# Nanobody mutations against a bacterial ABM domain-containing protein

Target, a bacterial ABM domain-containing protein (possibly one domain of it): MFVVLYRWSLIHGAEESFVSAWQEVTKYFLDNFDSLGSRLHKGDDGIWYAYAQWKSAEQRNFAAENSPDLEDVFKQMRNATKERYSEIVLDIHSDLLKRGNLD

Starting nanobody, numbered sequentially along the chain: QVQLVESGGGLVQAGGSLRLSCAASGRTNDLFRMGWFRQAPGKERESVAAINIFFGIKHYADSVKGRFTISRDNSKNTVYLQMNSLKPEDTAVYYCAANDRYRPLTAESVNYWGQGTQVTVSS

Predicted structure:
Amino acid sequence: MFVVLYRWSLIHGAEESFVSAWQEVTKYFLDNFDSLGSRLHKGDDGIWYAYAQWKSAEQRNFAAENSPDLEDVFKQMRNATKERYSEIVLDIHSDLLKRGNLD
Amino acid sequence: QVQLVESGGGLVQAGGSLRLSCAASGRTNDLFRMGWFRQAPGKERESVAAINIFFGIKHYADSVKGRFTISRDNSKNTVYLQMNSLKPEDTAVYYCAANDRYRPLTAESVNYWGQGTQVTVSS
């Protein structure tokens, strides 16, 4: 299991553009590269966080490096981003989340 | 429209360490990969390390794996190469490189080169 937390601050007013591109990237990875999914969050600190899961780091790296079709979508995300912070790799130490009710 | 400026080269004894820096300026939002190449006299320029600056994914040549570490300071548009356990065969001109297309960083895909900084490792 590979778990990663991505973090961004966004350009004011560019939030919808960012979310749209993030959704397109995330769906592309789900549909084409067996991503285990991701959730995007707006933190109360104004920072945006995406929690993402993959079977392995190698699978995430392969998907990321073999997605040239997403170039324009990545540009859209970048153009909406004020700053992208370093990723944080997480190790699941305990999992007590309830499943199936993420509405 | 992107400028790359290297620093941190020099003369060092075998087993020593150096840290190279590459500062990017201009239209840096267009960049997808940054990295380091090196060229020793009489040899072809070879890839040393690269970072996918969008995802932070790092790649290393087999000859430097475990000894060199690439990293990036996103707030400064700066990429670093920490070179540990240096050997005489690491002696080369080191070039910062970047591309603005979403593809692996190879000599053919580089759009922007730095001027190079000399690293000399003596025995």

All structures and binding outcomes here were computed, and none was measured.

## The loops facing target Glu65 and Glu71

The first mutant, p.Phe32Tyr/p.Arg33His/p.Arg101Glu, fell far below the starting reference in predicted affinity. In CDR1, Phe32 had rested against target Glu71, Phe74 and Lys75, whereas tyrosine hydrogen-bonded to the Glu71 backbone. His33 replaced a salt bridge to target Glu65 with a hydrogen bond and packing. In CDR3, Glu101 lost arginine's salt bridge to target Glu71, and binder Tyr102 lost its backbone hydrogen bond there. Removing positive charge opposite these glutamates probably contributed.

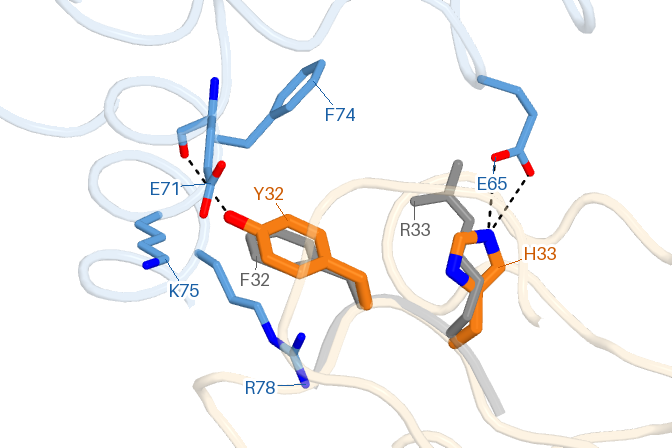
Close-up of p.Phe32Tyr/p.Arg33His, with old side chains gray, new ones orange and target residues, including Glu65, Glu71 and Phe74, blue. Here and below, any dashes link polar atoms that lie close in one sampled model; the text goes by what most predictions agree on, which may be fewer bonds.

p.Arg33Ala/p.Phe55Leu/p.Ile57Gln/p.Arg101His was predicted to be severely damaging. No reliable complex emerged, so only the old contacts offered clues. Both salt-bridging arginines were gone. So were CDR2's Phe55, which had nestled among target Tyr6, Phe29, Ala64 and Phe74, and Ile57, which had leaned on target Arg60 and Asn61.

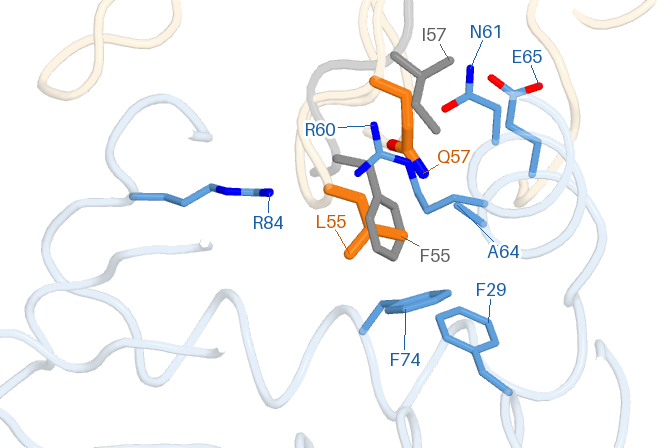
p.Phe55Leu/p.Ile57Gln near target Phe29, Arg60, Asn61 and Phe74.

On its own, p.Asn52Ile lowered predicted affinity. This CDR2 asparagine had hydrogen-bonded to target Glu65, which isoleucine only grazed. The binder's Arg33 salt bridge to Glu65 also disappeared, as did packing between Asn29 and target Arg78 and between Phe32 and target Phe74. A small polar side chain here may help organize its neighbors around the carboxylate.

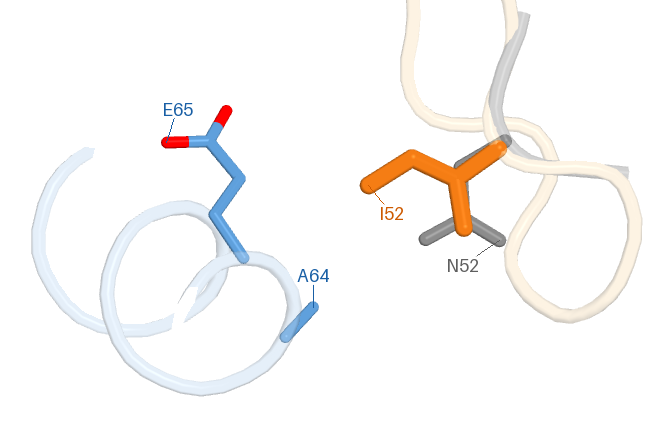
p.Asn52Ile beside target Ala64 and Glu65.

## CDR1 and the CDR2 tip around target Phe74

With p.Asn29Leu/p.Phe54Leu/p.Ala107Leu/p.Asn111Asp, predicted affinity stayed about level, and the reference was kept. Leu29 made a backbone hydrogen bond to target Arg78 in place of asparagine's packing. Leu54 lost target Met77 but retained Phe74 and a backbone hydrogen bond to Arg84, suggesting that a ring was dispensable there. CDR3 positions 107 and 111 had no lasting target contact. Elsewhere, binder Phe55 gained target Arg60, while Phe32 slipped off target Glu71.

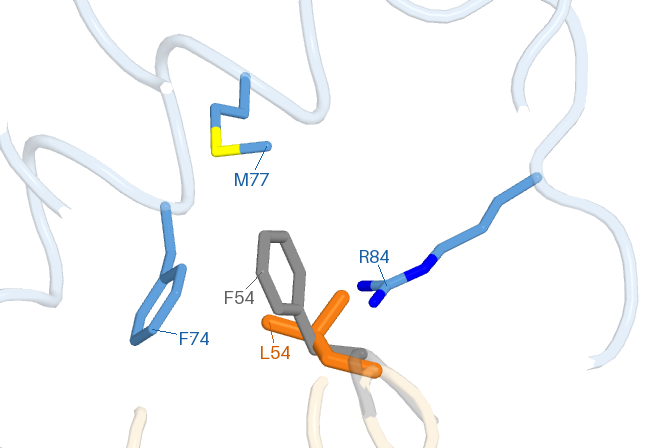
p.Phe54Leu with target Phe74, Met77 and Arg84.

p.Phe32Val/p.Phe55Ala/p.His59Ser underperformed badly in silico and could not be placed reliably on the target. It removed the two rings at 32 and 55 that had flanked target Phe74, plus the CDR2 histidine that had hydrogen-bonded to target Glu65. Smaller side chains probably left this surface poorly covered.

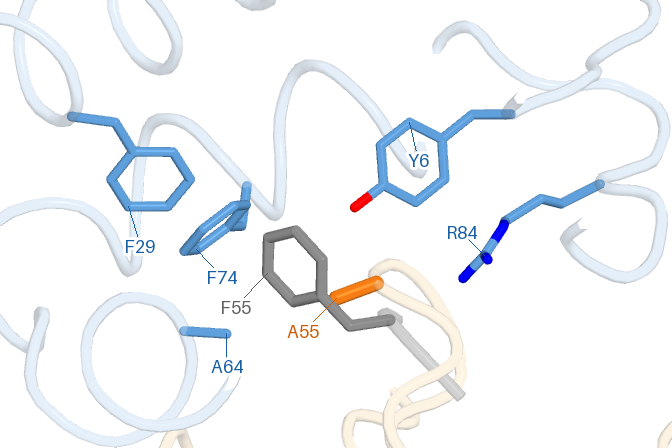
p.Phe55Ala facing target Tyr6, Phe29, Ala64 and Phe74.

Predicted affinity fell steeply for p.Asn29Arg/p.Phe32Ile/p.Arg101Phe, whose binding orientation was uncertain. Arg29 put a positive charge where asparagine had touched target Arg78, Ile32 lacked the flat ring that had met target Phe74, and Phe101 could not form a salt bridge with target Glu71. Any of these could have mattered.

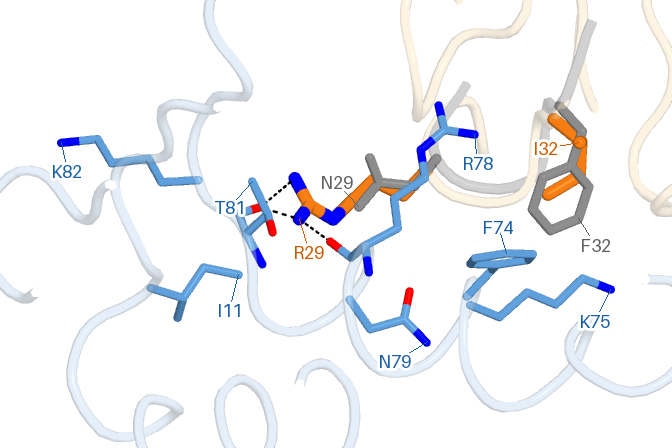
p.Asn29Arg/p.Phe32Ile near target Phe74, Lys75 and Arg78.

The mutant p.Leu31Ile/p.Phe55Trp/p.Ile57Thr underperformed the reference in silico. CDR1's Ile31 preserved the backbone hydrogen bond to target Arg78, and Trp55 kept phenylalanine's partners while also reaching target Val25. Thr57 exchanged target Arg60 for a hydrogen bond to Glu65. However, binder His59 lost its own bond to Glu65, and Phe32 left target Phe74. The new contacts may have come at the expense of established ones.

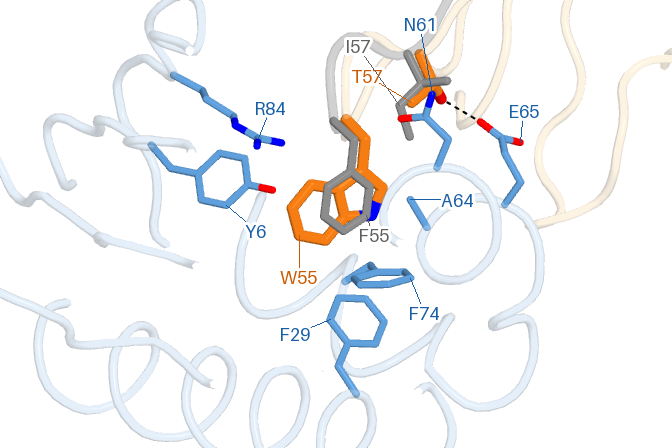
p.Phe55Trp/p.Ile57Thr among target Tyr6, Phe29, Asn61, Glu65 and Phe74.

## The CDR3 base and CDR2

The single mutation p.Asn99Gly raised predicted affinity and became the reference. Neither residue, at the base of CDR3, made a persistent target contact, so contacts did not explain the gain. Glycine may have let the loop settle more comfortably.

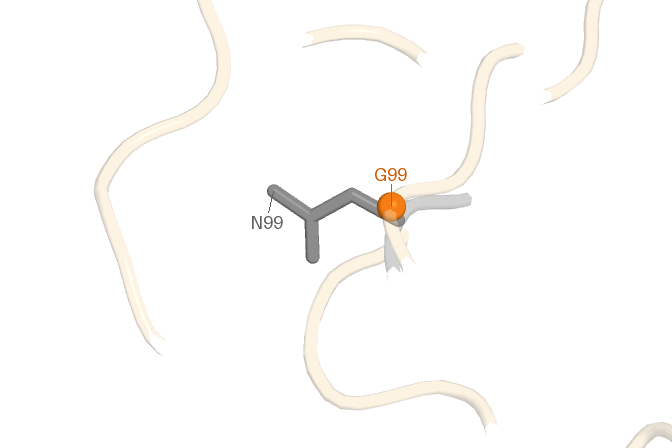
p.Asn99Gly, with no target residue close enough to be drawn.

Against this reference, p.Asn52Lys/p.Phe55Ala/p.His59Asp was predicted to be highly damaging, and modelling gave no dependable arrangement. Asn52 and His59 had both hydrogen-bonded to target Glu65. Lysine offered a complementary charge but was much longer, while aspartate would be expected to repel the glutamate. Ala55 also gave up the ring that had met target Phe29 and Phe74.

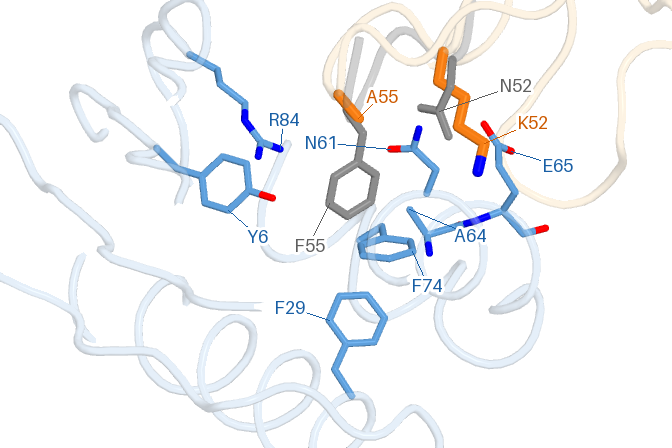
p.Asn52Lys/p.Phe55Ala laid onto the earlier design's pose, near target Phe29, Glu65 and Phe74.

p.Phe54Leu/p.Lys58Thr/p.Asp100Glu/p.Asn111Asp outperformed the reference in silico, and all four mutations were carried forward. Leu54 again kept target Phe74 and Arg84 while losing Met77. Glu100 in CDR3 just brushed target Glu71, and positions 58 and 111 stayed out of regular contact. Binder Phe55 picked up target Arg60, and Ile57 picked up target Glu65. CDR2 may have seated better, but no single mutation could be credited.

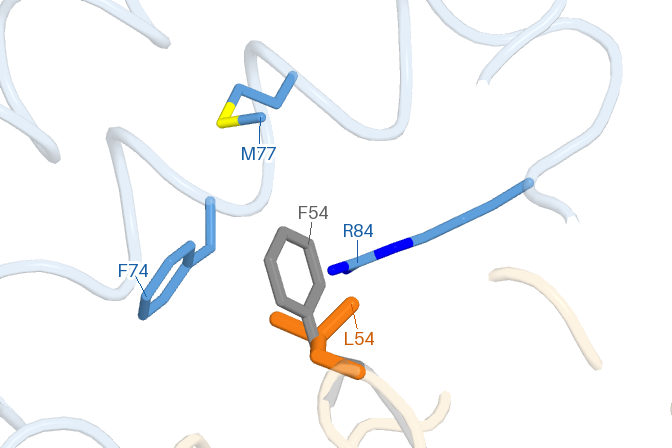
p.Phe54Leu next to target Phe74, Met77 and Arg84.

With p.Phe55Asp alone, predicted affinity fell sharply. Phenylalanine had filled the space among target Tyr6, Phe29, Arg60, Ala64 and Phe74, whereas aspartate only skimmed Ala64, Arg84 and Glu87. A new contact between binder Ile57 and target Arg60 did not compensate. This largely hydrophobic site appeared poorly suited to a short, charged group.

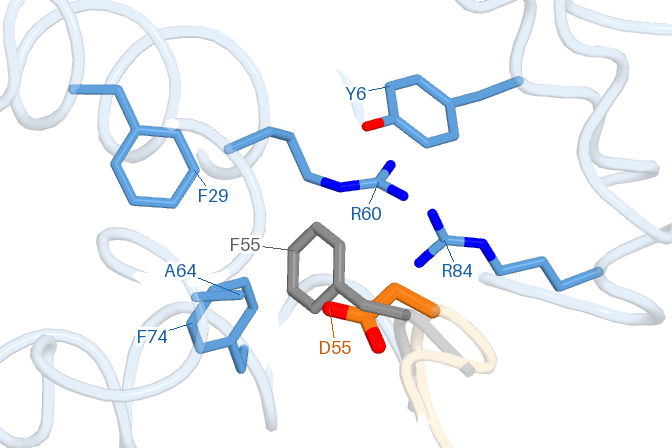
p.Phe55Asp amid target Tyr6, Phe29, Arg60, Ala64 and Phe74.

## CDR3 and its neighbors along target Ala64 to Phe74

p.Asn29Glu/p.Arg101Tyr/p.Tyr102Arg greatly underperformed in silico, leaving no trustworthy complex. Asn29 had bonded to target Arg78 through its backbone, and Arg101 had paired with target Glu71. Tyr102 had lain across target Ala64, Ser67, Glu71 and Phe74, hydrogen-bonding to the Ala64 backbone and, through its own backbone, to Glu71. Swapping the order of arginine and tyrosine preserved the loop's composition but probably misplaced both groups.

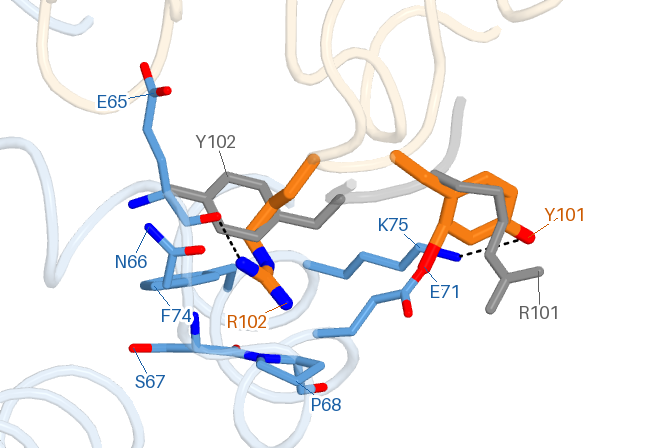
p.Arg101Tyr/p.Tyr102Arg near target Ser67, Pro68, Glu71 and Phe74.

A large fall in predicted affinity followed p.Asn29His/p.Ile57Thr/p.His59Ala/p.Tyr102Asp. His29 kept the backbone bond to target Arg78, and binder Thr28 added another. Thr57 hydrogen-bonded to target Glu65, but Ala59 no longer reached it. Asp102 held on to target Glu71 and Phe74 while losing Ala64 and Ser67. Binder Phe55 also lost target Tyr6 and Arg60, and Phe32 lost target Arg78, suggesting a general loosening.

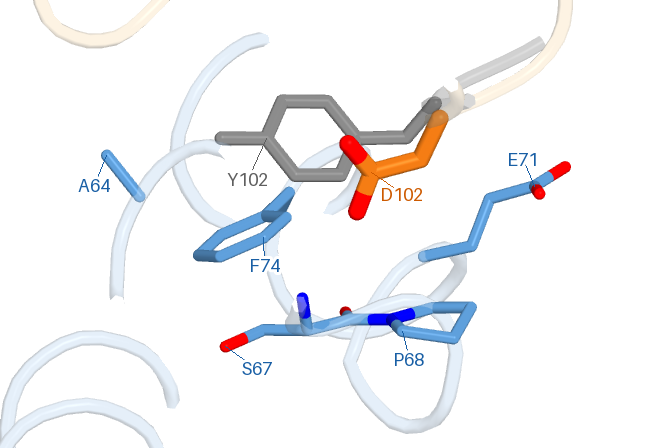
p.Tyr102Asp opposite target Ala64, Ser67, Glu71 and Phe74.

p.Leu54Asp/p.Ile57Asn/p.Tyr102Asn was predicted to be damaging. Asp54 added salt bridges to target Arg78 and Arg84, Asn57 hydrogen-bonded to target Glu65, and binder Asn29 bonded to target Asn79. Meanwhile, His59 lost its bond to Glu65. Asn102 touched target Glu71 and bonded to the Ser67 backbone, but abandoned Ala64 and Phe74. The added polar contacts apparently did not offset these losses.

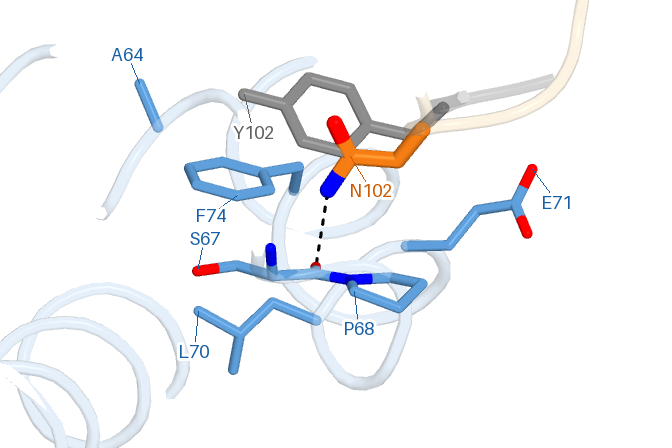
p.Tyr102Asn beside target Ala64, Ser67, Glu71 and Phe74.

p.Gly56Ser/p.Gly99Ser/p.Ser109Thr was predicted to be tolerated, with no clear gain, so the reference stood. None of these CDR2 and CDR3 positions engaged the target consistently, before or after. Binder His59 lost its hydrogen bond to target Glu65 and Arg101 its packing against target Glu71, so those losses were not necessarily costly.

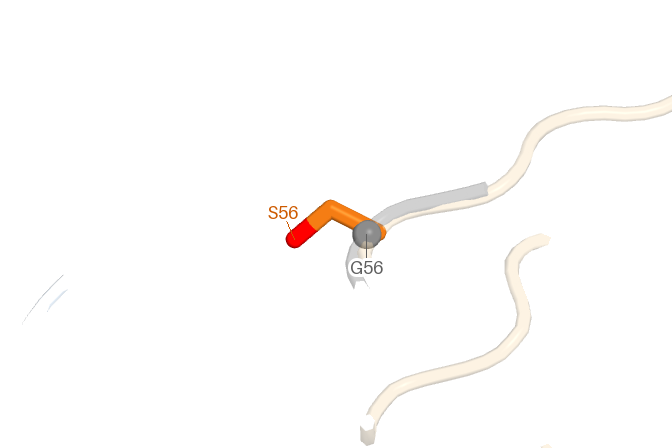
p.Gly56Ser, with no target residue near enough to appear.

For p.Asn52His/p.Leu54Ile/p.Tyr102Phe, predicted affinity dropped a long way. Ile54 kept leucine's contacts and added target Arg78. Phe102 retained tyrosine's packing and reached target Pro68, but lacked the hydroxyl that had bonded to the Ala64 backbone. His52 lost the hydrogen bond to target Glu65, binder Ile57 and His59 stopped packing there, and Phe32 left target Arg78. As with Ile52, a bulkier residue may have disturbed the group around Glu65, although the missing hydroxyl could also have mattered.

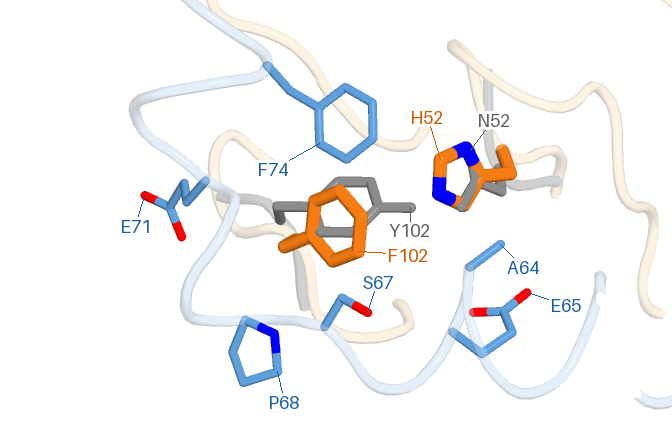
p.Asn52His/p.Tyr102Phe with target Ala64, Glu65, Pro68, Glu71 and Phe74.

## The aromatic patch and its margins

p.Phe32Tyr/p.Leu54Phe/p.Phe55Tyr/p.Arg101Tyr underperformed by a wide margin in silico, and its placement was unresolved. Phe54 merely restored the starting residue. The tyrosines at 32 and 55 added hydroxyls to rings that had sat against target Phe74, possibly crowding that surface, while Tyr101 removed the salt bridge to target Glu71.

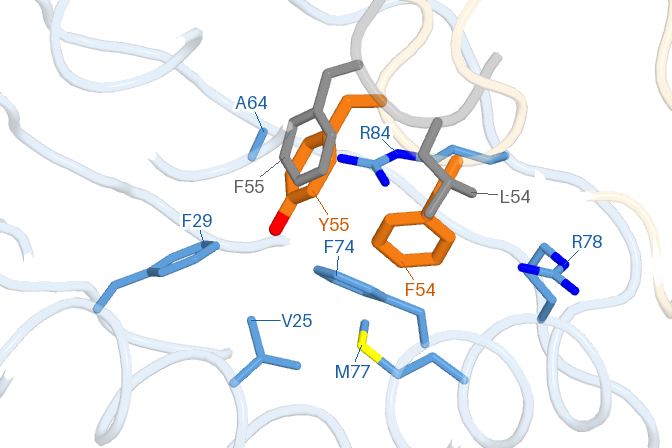
p.Leu54Phe/p.Phe55Tyr near target Val25, Phe29, Phe74 and Met77.

By itself, p.Phe32Glu caused a steep fall in predicted affinity. Phenylalanine had spread across target Glu71, Phe74, Lys75 and Arg78, whereas glutamate made only a salt bridge to Arg78. Despite the basic residues nearby, this position seemed to depend on broad nonpolar contact.

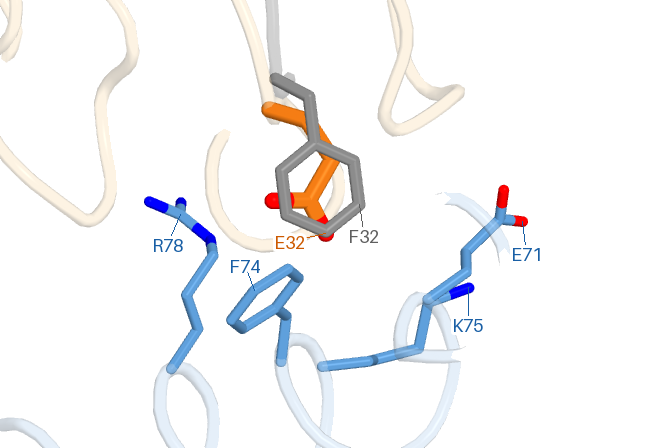
p.Phe32Glu facing target Glu71, Phe74, Lys75 and Arg78.

p.Gly56Ser/p.Arg103Ile/p.Ser109Thr was predicted to be advantageous and became the reference. Ser56 and Thr109 again had no regular target partner. In CDR3, Ile103 lightly touched target Pro68, where arginine had made no lasting contact. Since the other two mutations had been neutral alongside p.Gly99Ser, Ile103 was a plausible contributor, but it was never tested alone, and so faint a contact explained little.

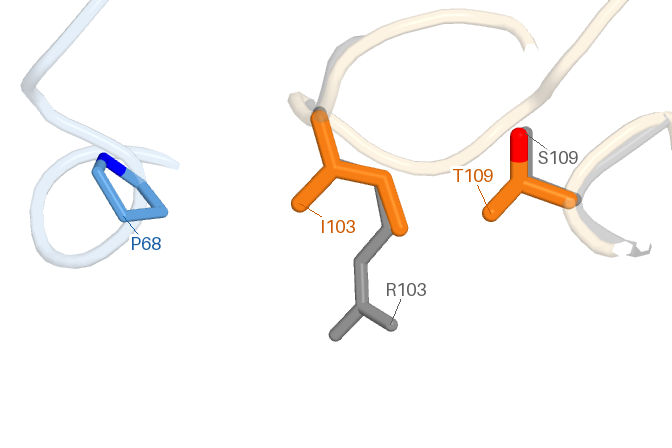
p.Arg103Ile/p.Ser109Thr, with target Pro68.

## What this target wants from a binder

That last mutant was the best overall, with a confidently modelled interface and predicted affinity far above the start. It carried p.Phe54Leu/p.Gly56Ser/p.Lys58Thr/p.Asn99Gly/p.Asp100Glu/p.Arg103Ile/p.Ser109Thr/p.Asn111Asp.

Final nanobody: QVQLVESGGGLVQAGGSLRLSCAASGRTNDLFRMGWFRQAPGKERESVAAINILFSITHYADSVKGRFTISRDNSKNTVYLQMNSLKPEDTAVYYCAAGERYIPLTAETVDYWGQGTQVTVSS

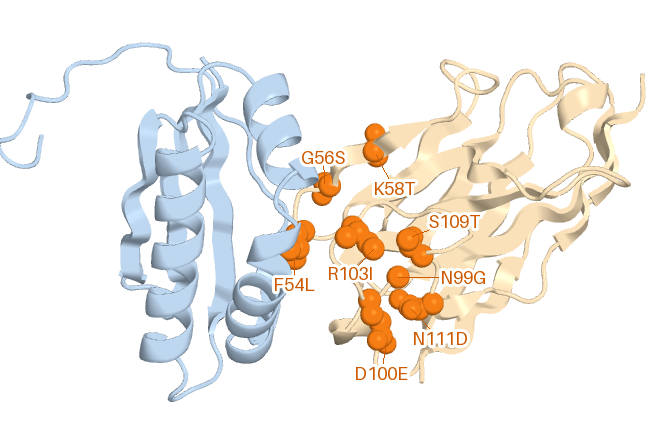
The whole final complex, with the target pale blue, the binder pale orange and side chains that differ from the start as orange spheres.

The predictions favored keeping binder Phe32, Phe55 and Tyr102 around target Phe74. Single mutations showed that acidic residues at 32 and 55 were very costly in silico. Other replacements at these three positions, even aromatic ones, also underperformed, though always in combination. Binder position 54 accepted leucine or phenylalanine, with its backbone bonding to target Arg84, while the backbone at 29 and 31 engaged target Arg78.

The target's glutamates favored hydrogen-bond donors and positive charge: binder Arg33, Asn52 and His59 at Glu65, with Ile57 alongside, and Arg101 at Glu71. Of these, only Asn52 was tested alone, and the evidence for His59's hydrogen bond was mixed.

The predicted gains came from mutants that left this core intact and mostly changed positions with little target contact. The predictions argued against shrinking or charging the core rings, enlarging residue 52, removing the interface arginines, or trading aromatic packing for extra polar contacts.